# A helical minibinder against an HNH endonuclease

The binder covers a surface of helices and loops on an HNH endonuclease from Listeriaceae. Lysines and arginines are plentiful there, interspersed with small side chains and exposed backbone.

The target sequence, which may be one domain of the protein: MNLNYYNTFILVAEDTRADHGEIPNGKRQNKTVGEIQFELLNGHDYKYTQEEVLFETHMLHKNIPEEARESERAAFFGKSQACMRTSPLGKRYGWGLHFNQDGYVKLVAMDSPEYRNFANQEGLTITRAMKSKR

The starting minibinder, 93 residues long: GEEELEYELMDDLTDEQMELLSLASRMADLIDKAKGKGIKDKADKKEHRELFREFVKVLEENKNDPSFQAFLRYEYDMEEYGEEFKKVFDEVQ

Co-folded model of the target and the binder:
Amino acid sequence: MNLNYYNTFILVAEDTRADHGEIPNGKRQNKTVGEIQFELLNGHDYKYTQEEVLFETHMLHKNIPEEARESERAAFFGKSQACMRTSPLGKRYGWGLHFNQDGYVKLVAMDSPEYRNFANQEGLTITRAMKSKR
Amino acid sequence: GEEELEYELMDDLTDEQMELLSLASRMADLIDKAKGKGIKDKADKKEHRELFREFVKVLEENKNDPSFQAFLRYEYDMEEYGEEFKKVFDEVQ
């Protein structure tokens, strides 16, 4: 199953309260999905595809030991997984997500010129982070 | 606060909640691809119909679970979600 986006920009959610790219800062001992995904992507432009981000997040969030990685990979991709339109990064923390033509993803702060450039880029598929109900 | 607690609950989804969210997001992608004109591509129609069947199955299996009901109210506003559900269902009939 291919979960990747290609040549796509995911805008922040319509109902986000964010007005700039925020560093997720959870209040719990264990990191949240948003914190993990931010740490994977921040400073690592176009290093991961969506599938890789989702799987690495699963490994880190559930504290899966490395020796179980390959069996866990098979189990993980044998189930339905939510795309990054559902990520807290775009829903809450003000980060757009740009997927290049090879499917690798970059964080793009909503308050950056780059965000506006991608949002208006001809030939780029534009979608939006899923809204959260109030 | 209350909103921050709600985000923490979303970050710790059960398998059933994650499955529903995954199905919804995949259906939303197909709908967005159609740009408000209804899904025309035969493969996309088939995929959307199968996603819809699975979505309804997860809903029916979990509709009486209080944590699942809370998840639906928080994430998908039952009324708004019902309209999206109806639109999708009508397109695959």

All structures and outcomes here are computed from predicted complexes and judged at the interface, not measured. Each candidate is made from, and compared with, the best design so far, called the template.

## The helix 1 and helix 2 face

The first candidate carries L21M, at a helix 2 leucine that rests against target A82. By the model, it is less likely to bind than the starting design. No reliable pose emerges, so the idea that flexible methionine fits here less well than leucine is only an inference.

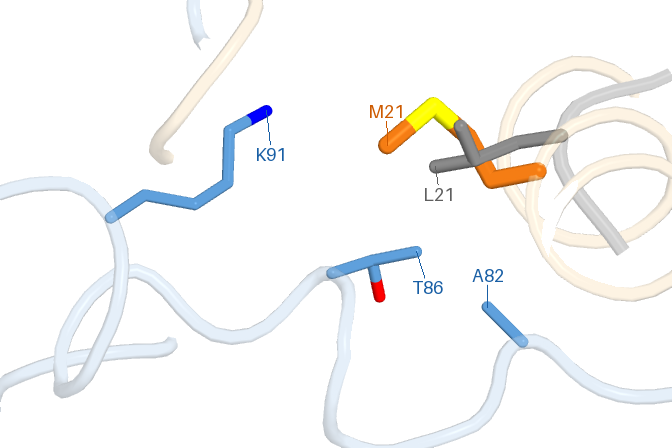
L21M near target A82, T86 and K91, with the old side chain gray, the new one orange and target residues blue. Only one of the repeated predictions is pictured each time, with dashes for its possible hydrogen bonds; a bond that most other predictions lack is treated as absent in the text.

L5D+D11H alters helix 1, where L5 has no steady target contact and D11 lies against target T32. Predicted binding becomes less likely, and the binder cannot be placed with confidence. Aspartate may destabilize the helix, or histidine may suit position 11 poorly; the pair does not separate these effects.

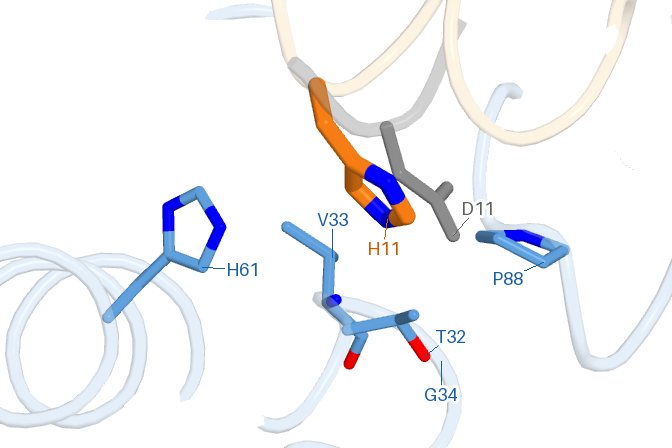
D11H beside target T32, V33, G34, H61 and P88.

D29F replaces a helix 2 aspartate that touches and hydrogen-bonds to target Y5 and forms a salt bridge with target R85. The candidate is about as likely to bind, by the model, and the template stays. Phenylalanine cannot make those polar bonds, and the pose is too uncertain to show whether its ring compensates.

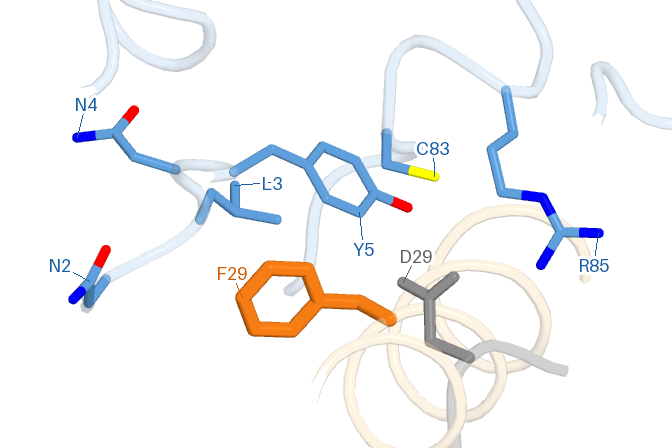
D29F with target residues including Y5, C83 and R85.

In Y7F+S22T, the helix 1 tyrosine being replaced leans on target R92, while the helix 2 serine sits against target S80 and Q81 and hydrogen-bonds to the Q81 backbone. The model finds this pair less likely to bind. Without a dependable pose, either the lost hydroxyl or the added methyl could be responsible.

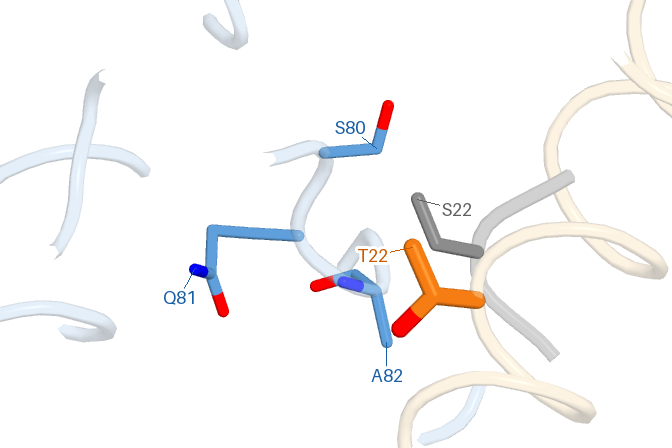
S22T beside target S80, Q81 and A82.

L21F puts an aromatic ring in place of the binder leucine that meets target A82. The computed likelihood of binding falls, and the new contacts are unresolved. Since methionine also fares worse, the position may prefer leucine's shape to a longer or bulkier hydrophobic group.

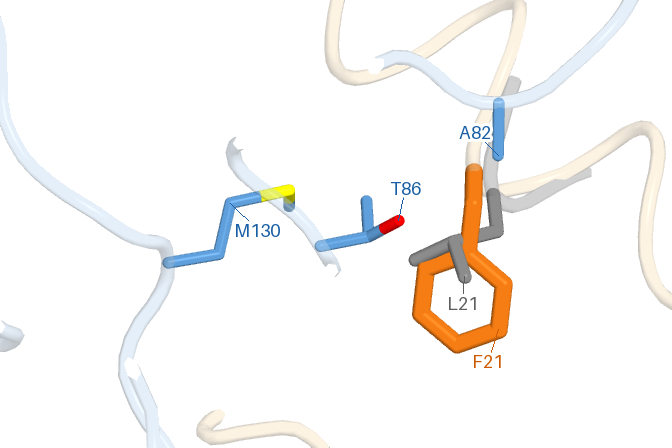
L21F near target A82, T86 and M130.

D11T exchanges the helix 1 aspartate against target T32 for a neutral, branched residue. Binding is less likely in the prediction, which settles on no clear arrangement. Losing a negative charge near a basic surface is one plausible cost, and threonine's weak preference for helices is another.

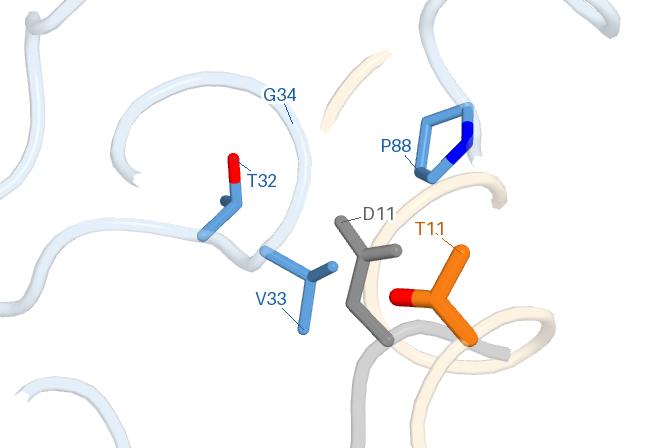
D11T beside target T32, V33, G34 and P88.

## The binder's loops and neighboring helices

R26M+E75Q removes two charges. R26, on helix 2, only grazes target M1, and the loop residue E75 brushes target K91, K131 and K133. The model rates the candidate less likely to bind and gives no trustworthy pose. Weaker attraction to those lysines is possible, but neither change is tested alone.

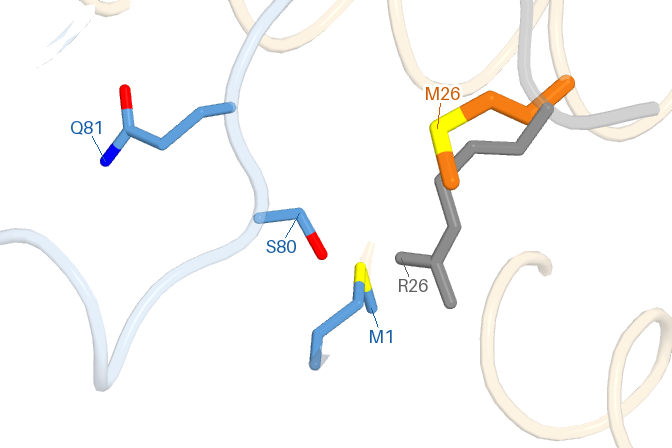
R26M near target M1, S80 and Q81.

D11T+D12E changes the binder aspartate on target T32 together with the next one, a loop residue without a steady partner. This candidate, too, is predicted to be less likely to bind. Its placement is uncertain, but D11T is unfavorable alone, and the longer acid at position 12 evidently does not rescue it.

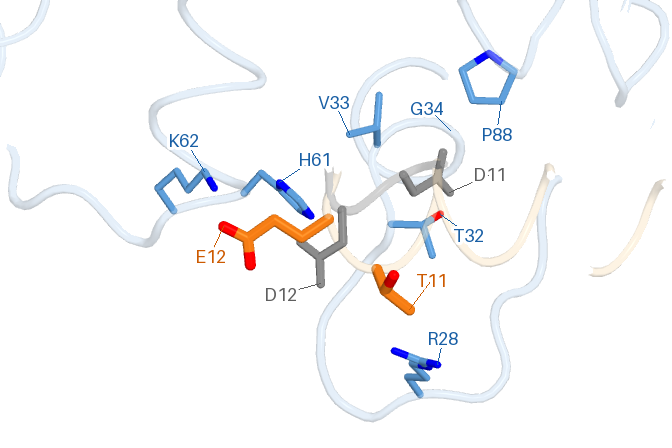
D11T+D12E laid onto the template's pose, near target residues including R28, T32, V33 and K62.

S22T by itself adds a methyl group to the binder serine that nestles against target S80 and Q81 and bonds to the Q81 backbone. The modelled chance of binding drops. No firm pose shows why, though a branched side chain may crowd this close approach to the target loop. The change could account for the earlier Y7F+S22T result.

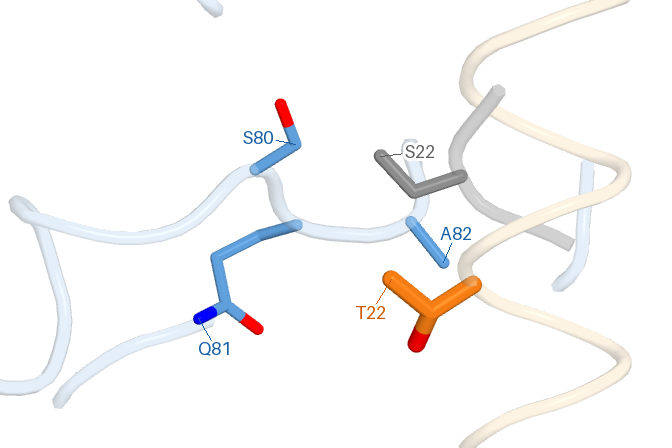
S22T with target S80, Q81 and A82.

D12V makes a binder loop position hydrophobic, where the aspartate holds no lasting contact. The result is less likely to bind, by the model, and has no reliable pose. Contacts do not explain this; the aspartate may help through loop shape or longer-range attraction.

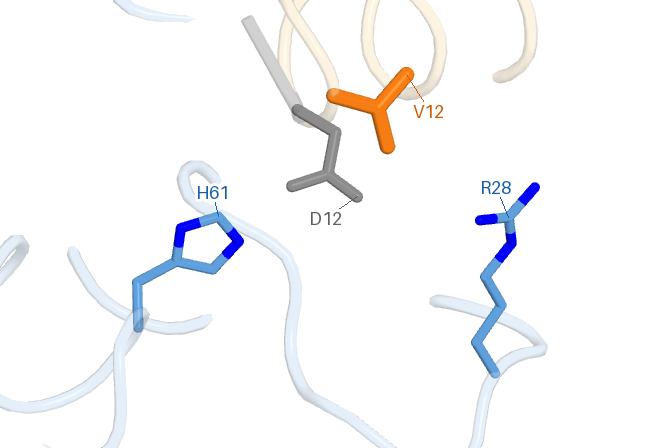
D12V laid onto the template's pose, near target R28 and H61.

## Helices 1, 2 and 5 along the basic surface

E3Q+D77E neutralizes the helix 1 glutamate that pairs with target R17 and lengthens a helix 5 aspartate that has no steady contact. The model judges binding less likely and cannot position the binder confidently. Losing the salt bridge may matter, although D77E could equally be the cause.

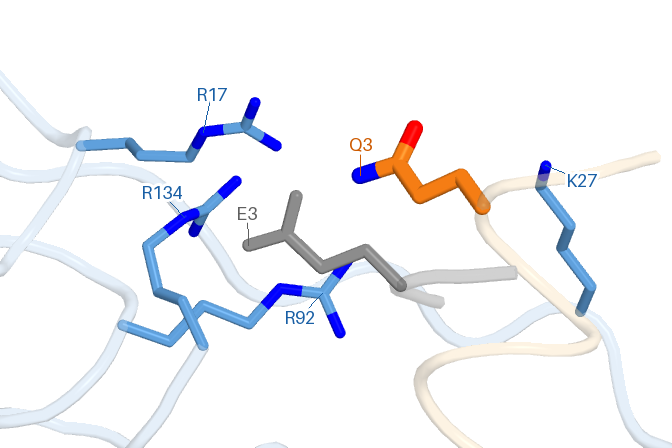
E3Q laid onto the template's pose, near target R17, K27, R92 and R134.

E3Q+M18W again alters the partner of target R17, now alongside the helix 2 methionine resting on target A82. The predicted likelihood of binding is about unchanged, so the starting design remains the template.

Binder Q3 only skims R17, while W18 reaches target V33 as well as A82. Binder D15 switches its salt bridge from target K79 to K62, binder S22 gains a hydrogen bond to the target A82 backbone, and binder L23 meets target S80. Gains along helix 2 may offset the lost R17 pairing.

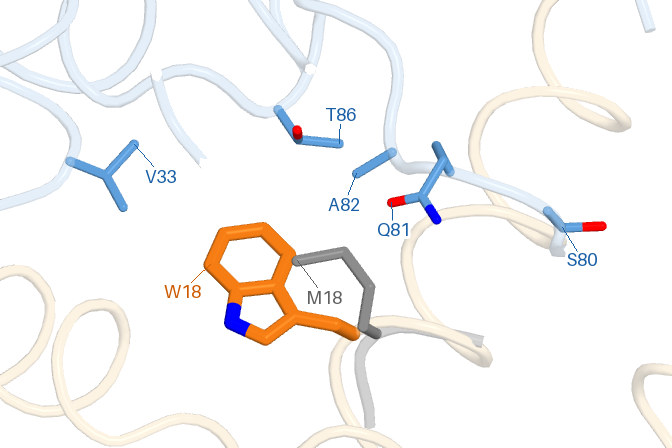
M18W among target V33, S80, Q81, A82 and T86.

Y7E+Y76P replaces two binder tyrosines: Y7 lies against target R92, and Y76, on helix 5, lightly touches target M130 and K133. By the model, this candidate is far more likely to bind, and it becomes the template.

Binder E7 forms a salt bridge with target R92, hydrogen-bonds to Y93 and packs against P88 and Y93. Binder E3 now meets R92 as well, while P76 only grazes target K133. An acid appears well matched to an arginine beside a tyrosine hydroxyl, but proline may also help by shaping the start of helix 5, so the credit belongs to the pair.

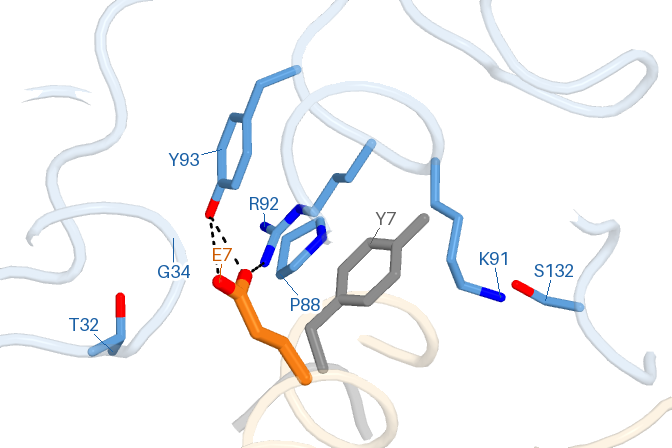
Y7E with target residues including P88, K91, R92 and Y93.

E3H+E4K changes two helix 1 acids. In the new template, E3 rests on target R17 and R92, and E4 makes a salt bridge with R92. Binding becomes less likely, according to the model.

Binder H3 hydrogen-bonds to target R17 and, through its backbone, to R92. However, binder K4 loses the salt bridge and sits near the like charge of target K27, and binder E6 loses its bridge to target K91. Charge mismatch probably outweighs the new hydrogen bonds.

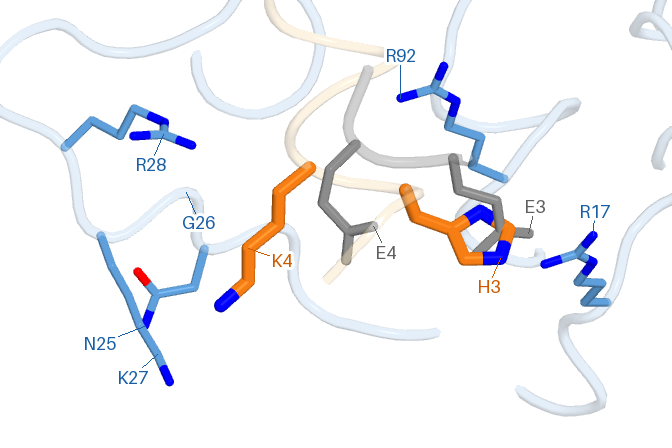
E3H+E4K near target residues including R17, K27, R28 and R92.

D77A trims the helix 5 aspartate, which in this template lies against target S132 and K133. The model finds the candidate more likely to bind, and the change is carried forward.

Binder A77 fits against target K131, S132 and K133 and makes a backbone-to-backbone hydrogen bond with S132. Binder Y81 gains a bond to the target K131 backbone, and some helix 1 contacts rearrange. A small side chain probably lets the two main chains approach, which seems to count for more here than negative charge, despite the nearby lysines.

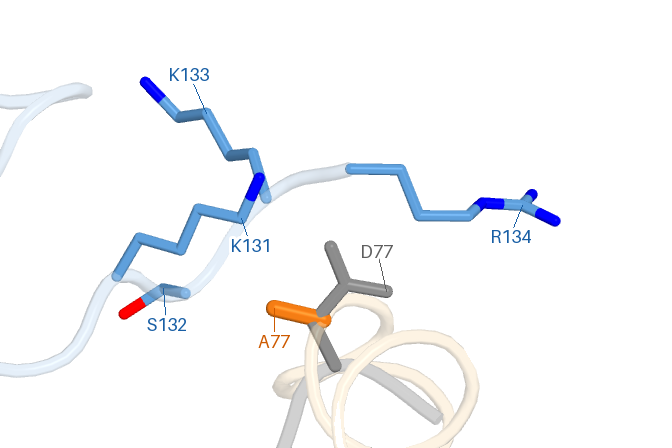
D77A beside target K131, S132, K133 and R134.

## Helix 2 and the target stretch from S80 to T86

M18K+A28L acts on two helix 2 residues: M18 packs against target Q81 and A82, and A28 just reaches target R85 and M130. The pair lowers the predicted chance of binding. Binder L28 now rests on R85, but K18 makes only glancing contact with target S80 through A82. The lost methionine packing may cost more than leucine adds, though neither change is isolated.

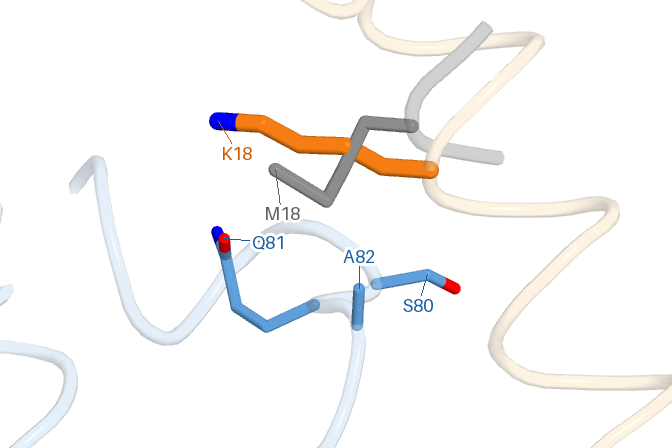
M18K near target S80, Q81 and A82.

L21V+D29I shortens the binder leucine, now in only slight contact with target A82, and replaces the aspartate bonded to target Y5 and R85. The candidate is far less likely to bind, by the model, and no dependable pose remains. Two beta-branched residues may strain helix 2 while the polar bonds are lost. Because D29F made little difference in an earlier template, loss of the aspartate cannot simply take the blame.

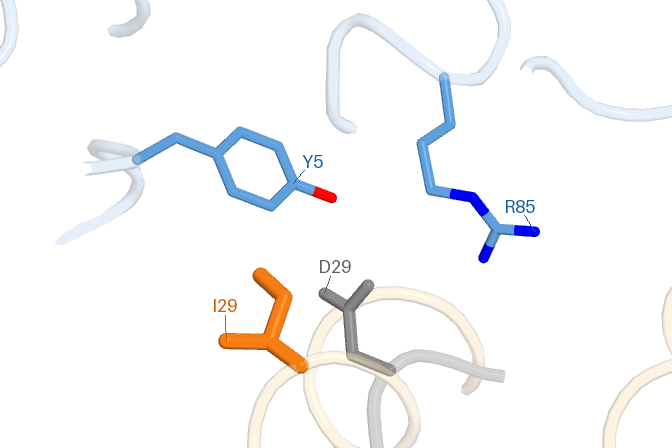
D29I beside target Y5 and R85.

In S25T+E75N, the helix 2 serine being replaced lightly touches target C83, R85, T86 and M130, and the loop glutamate now has a salt bridge with target K91. Binding is more likely in the model, and both changes enter the template.

Binder T25 packs against target C83 and M130, while N75 gives up the bridge and only brushes target S132. Binder D11 also moves from target T32 to V33. Threonine's methyl plausibly fills a small gap by the two sulfur-containing side chains, although a contribution from E75N cannot be excluded.

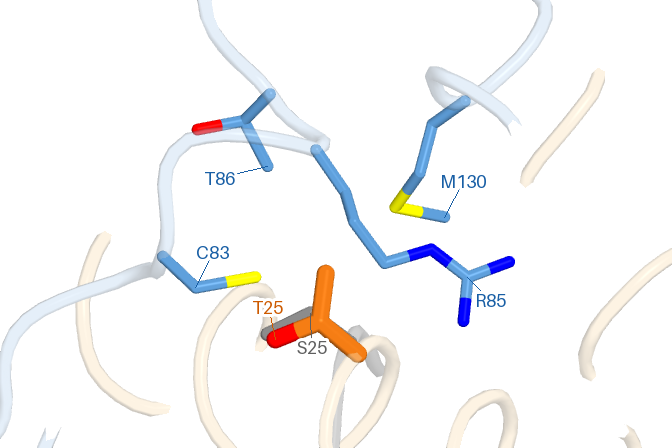
S25T among target C83, R85, T86 and M130.

## The junction of helices 1 and 2

D11Y+E19H replaces binder D11, which touches target V33 and hydrogen-bonds to its backbone, and binder E19, which lies on target S80. The model makes this candidate far less likely to bind.

Y11 still touches V33 but lacks the backbone bond, and H19 hydrogen-bonds to S80. The pose shifts: binder E8 takes up the V33 backbone, binder E6 loses its bonds to target K91 and S132, and binder E7 loses its bond to target Y93. The bulky ring may push helix 1 out of position, though both changes also remove negative charge.

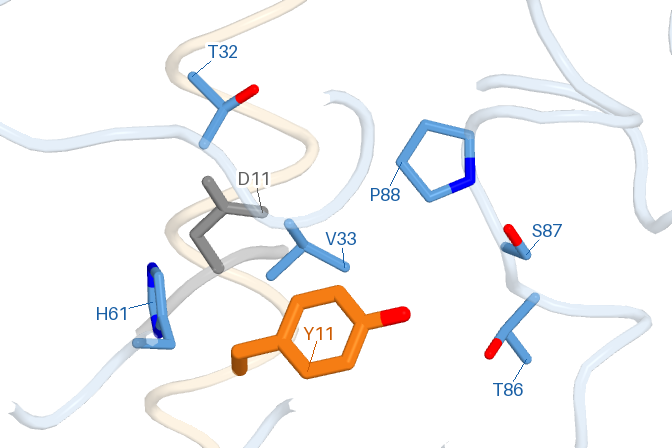
D11Y near target residues including T32, V33, H61 and P88.

## The interface as a whole

The best design carries Y7E+S25T+E75N+Y76P+D77A. By the model, it is far more likely to bind than the start, and its interface is predicted with confidence.

Its sequence: GEEELEEELMDDLTDEQMELLSLATRMADLIDKAKGKGIKDKADKKEHRELFREFVKVLEENKNDPSFQAFLRYNPAMEEYGEEFKKVFDEVQ

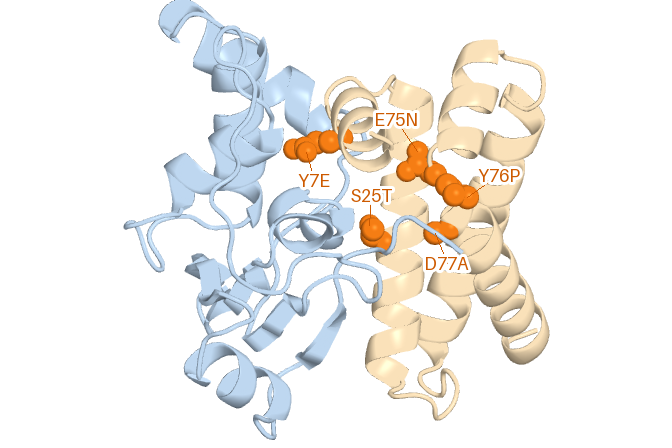
The final complex, with the target pale blue, the binder pale orange and side chains that differ from the start as orange spheres.

The predictions favor an acidic helix 1. Binder E3, E4 and E7 gather around target R92, with E3 also reaching target R17, E7 bonding to target Y93, and E6 pairing with target K91. Binder position 11 does best as aspartate, bonded to the target V33 backbone; every candidate with histidine, threonine or tyrosine there fares worse.

On helix 2, they favor a close fit: leucine at 21, serine at 22 against the target Q81 backbone, and a hydrophobic residue at 18 over target A82. Threonine at 25, tested only with E75N, meets target C83 and M130. Binder D29 and D32 pair with target R85, although the need for D29 is unsettled.

On helix 5, they favor a small residue at 77, with alanine lying along target K131 to K133. Binder Y81 packs beside it, and binder E79 and E80 pair with target R134 and K131, respectively.

The predictions argue against positive charge near the start of helix 1, valine at 12, larger residues at 21 and branching at 22. Overall, they favor acids where the target offers a basic side chain or hydrogen-bond donor within reach, and small residues where the two backbones come close.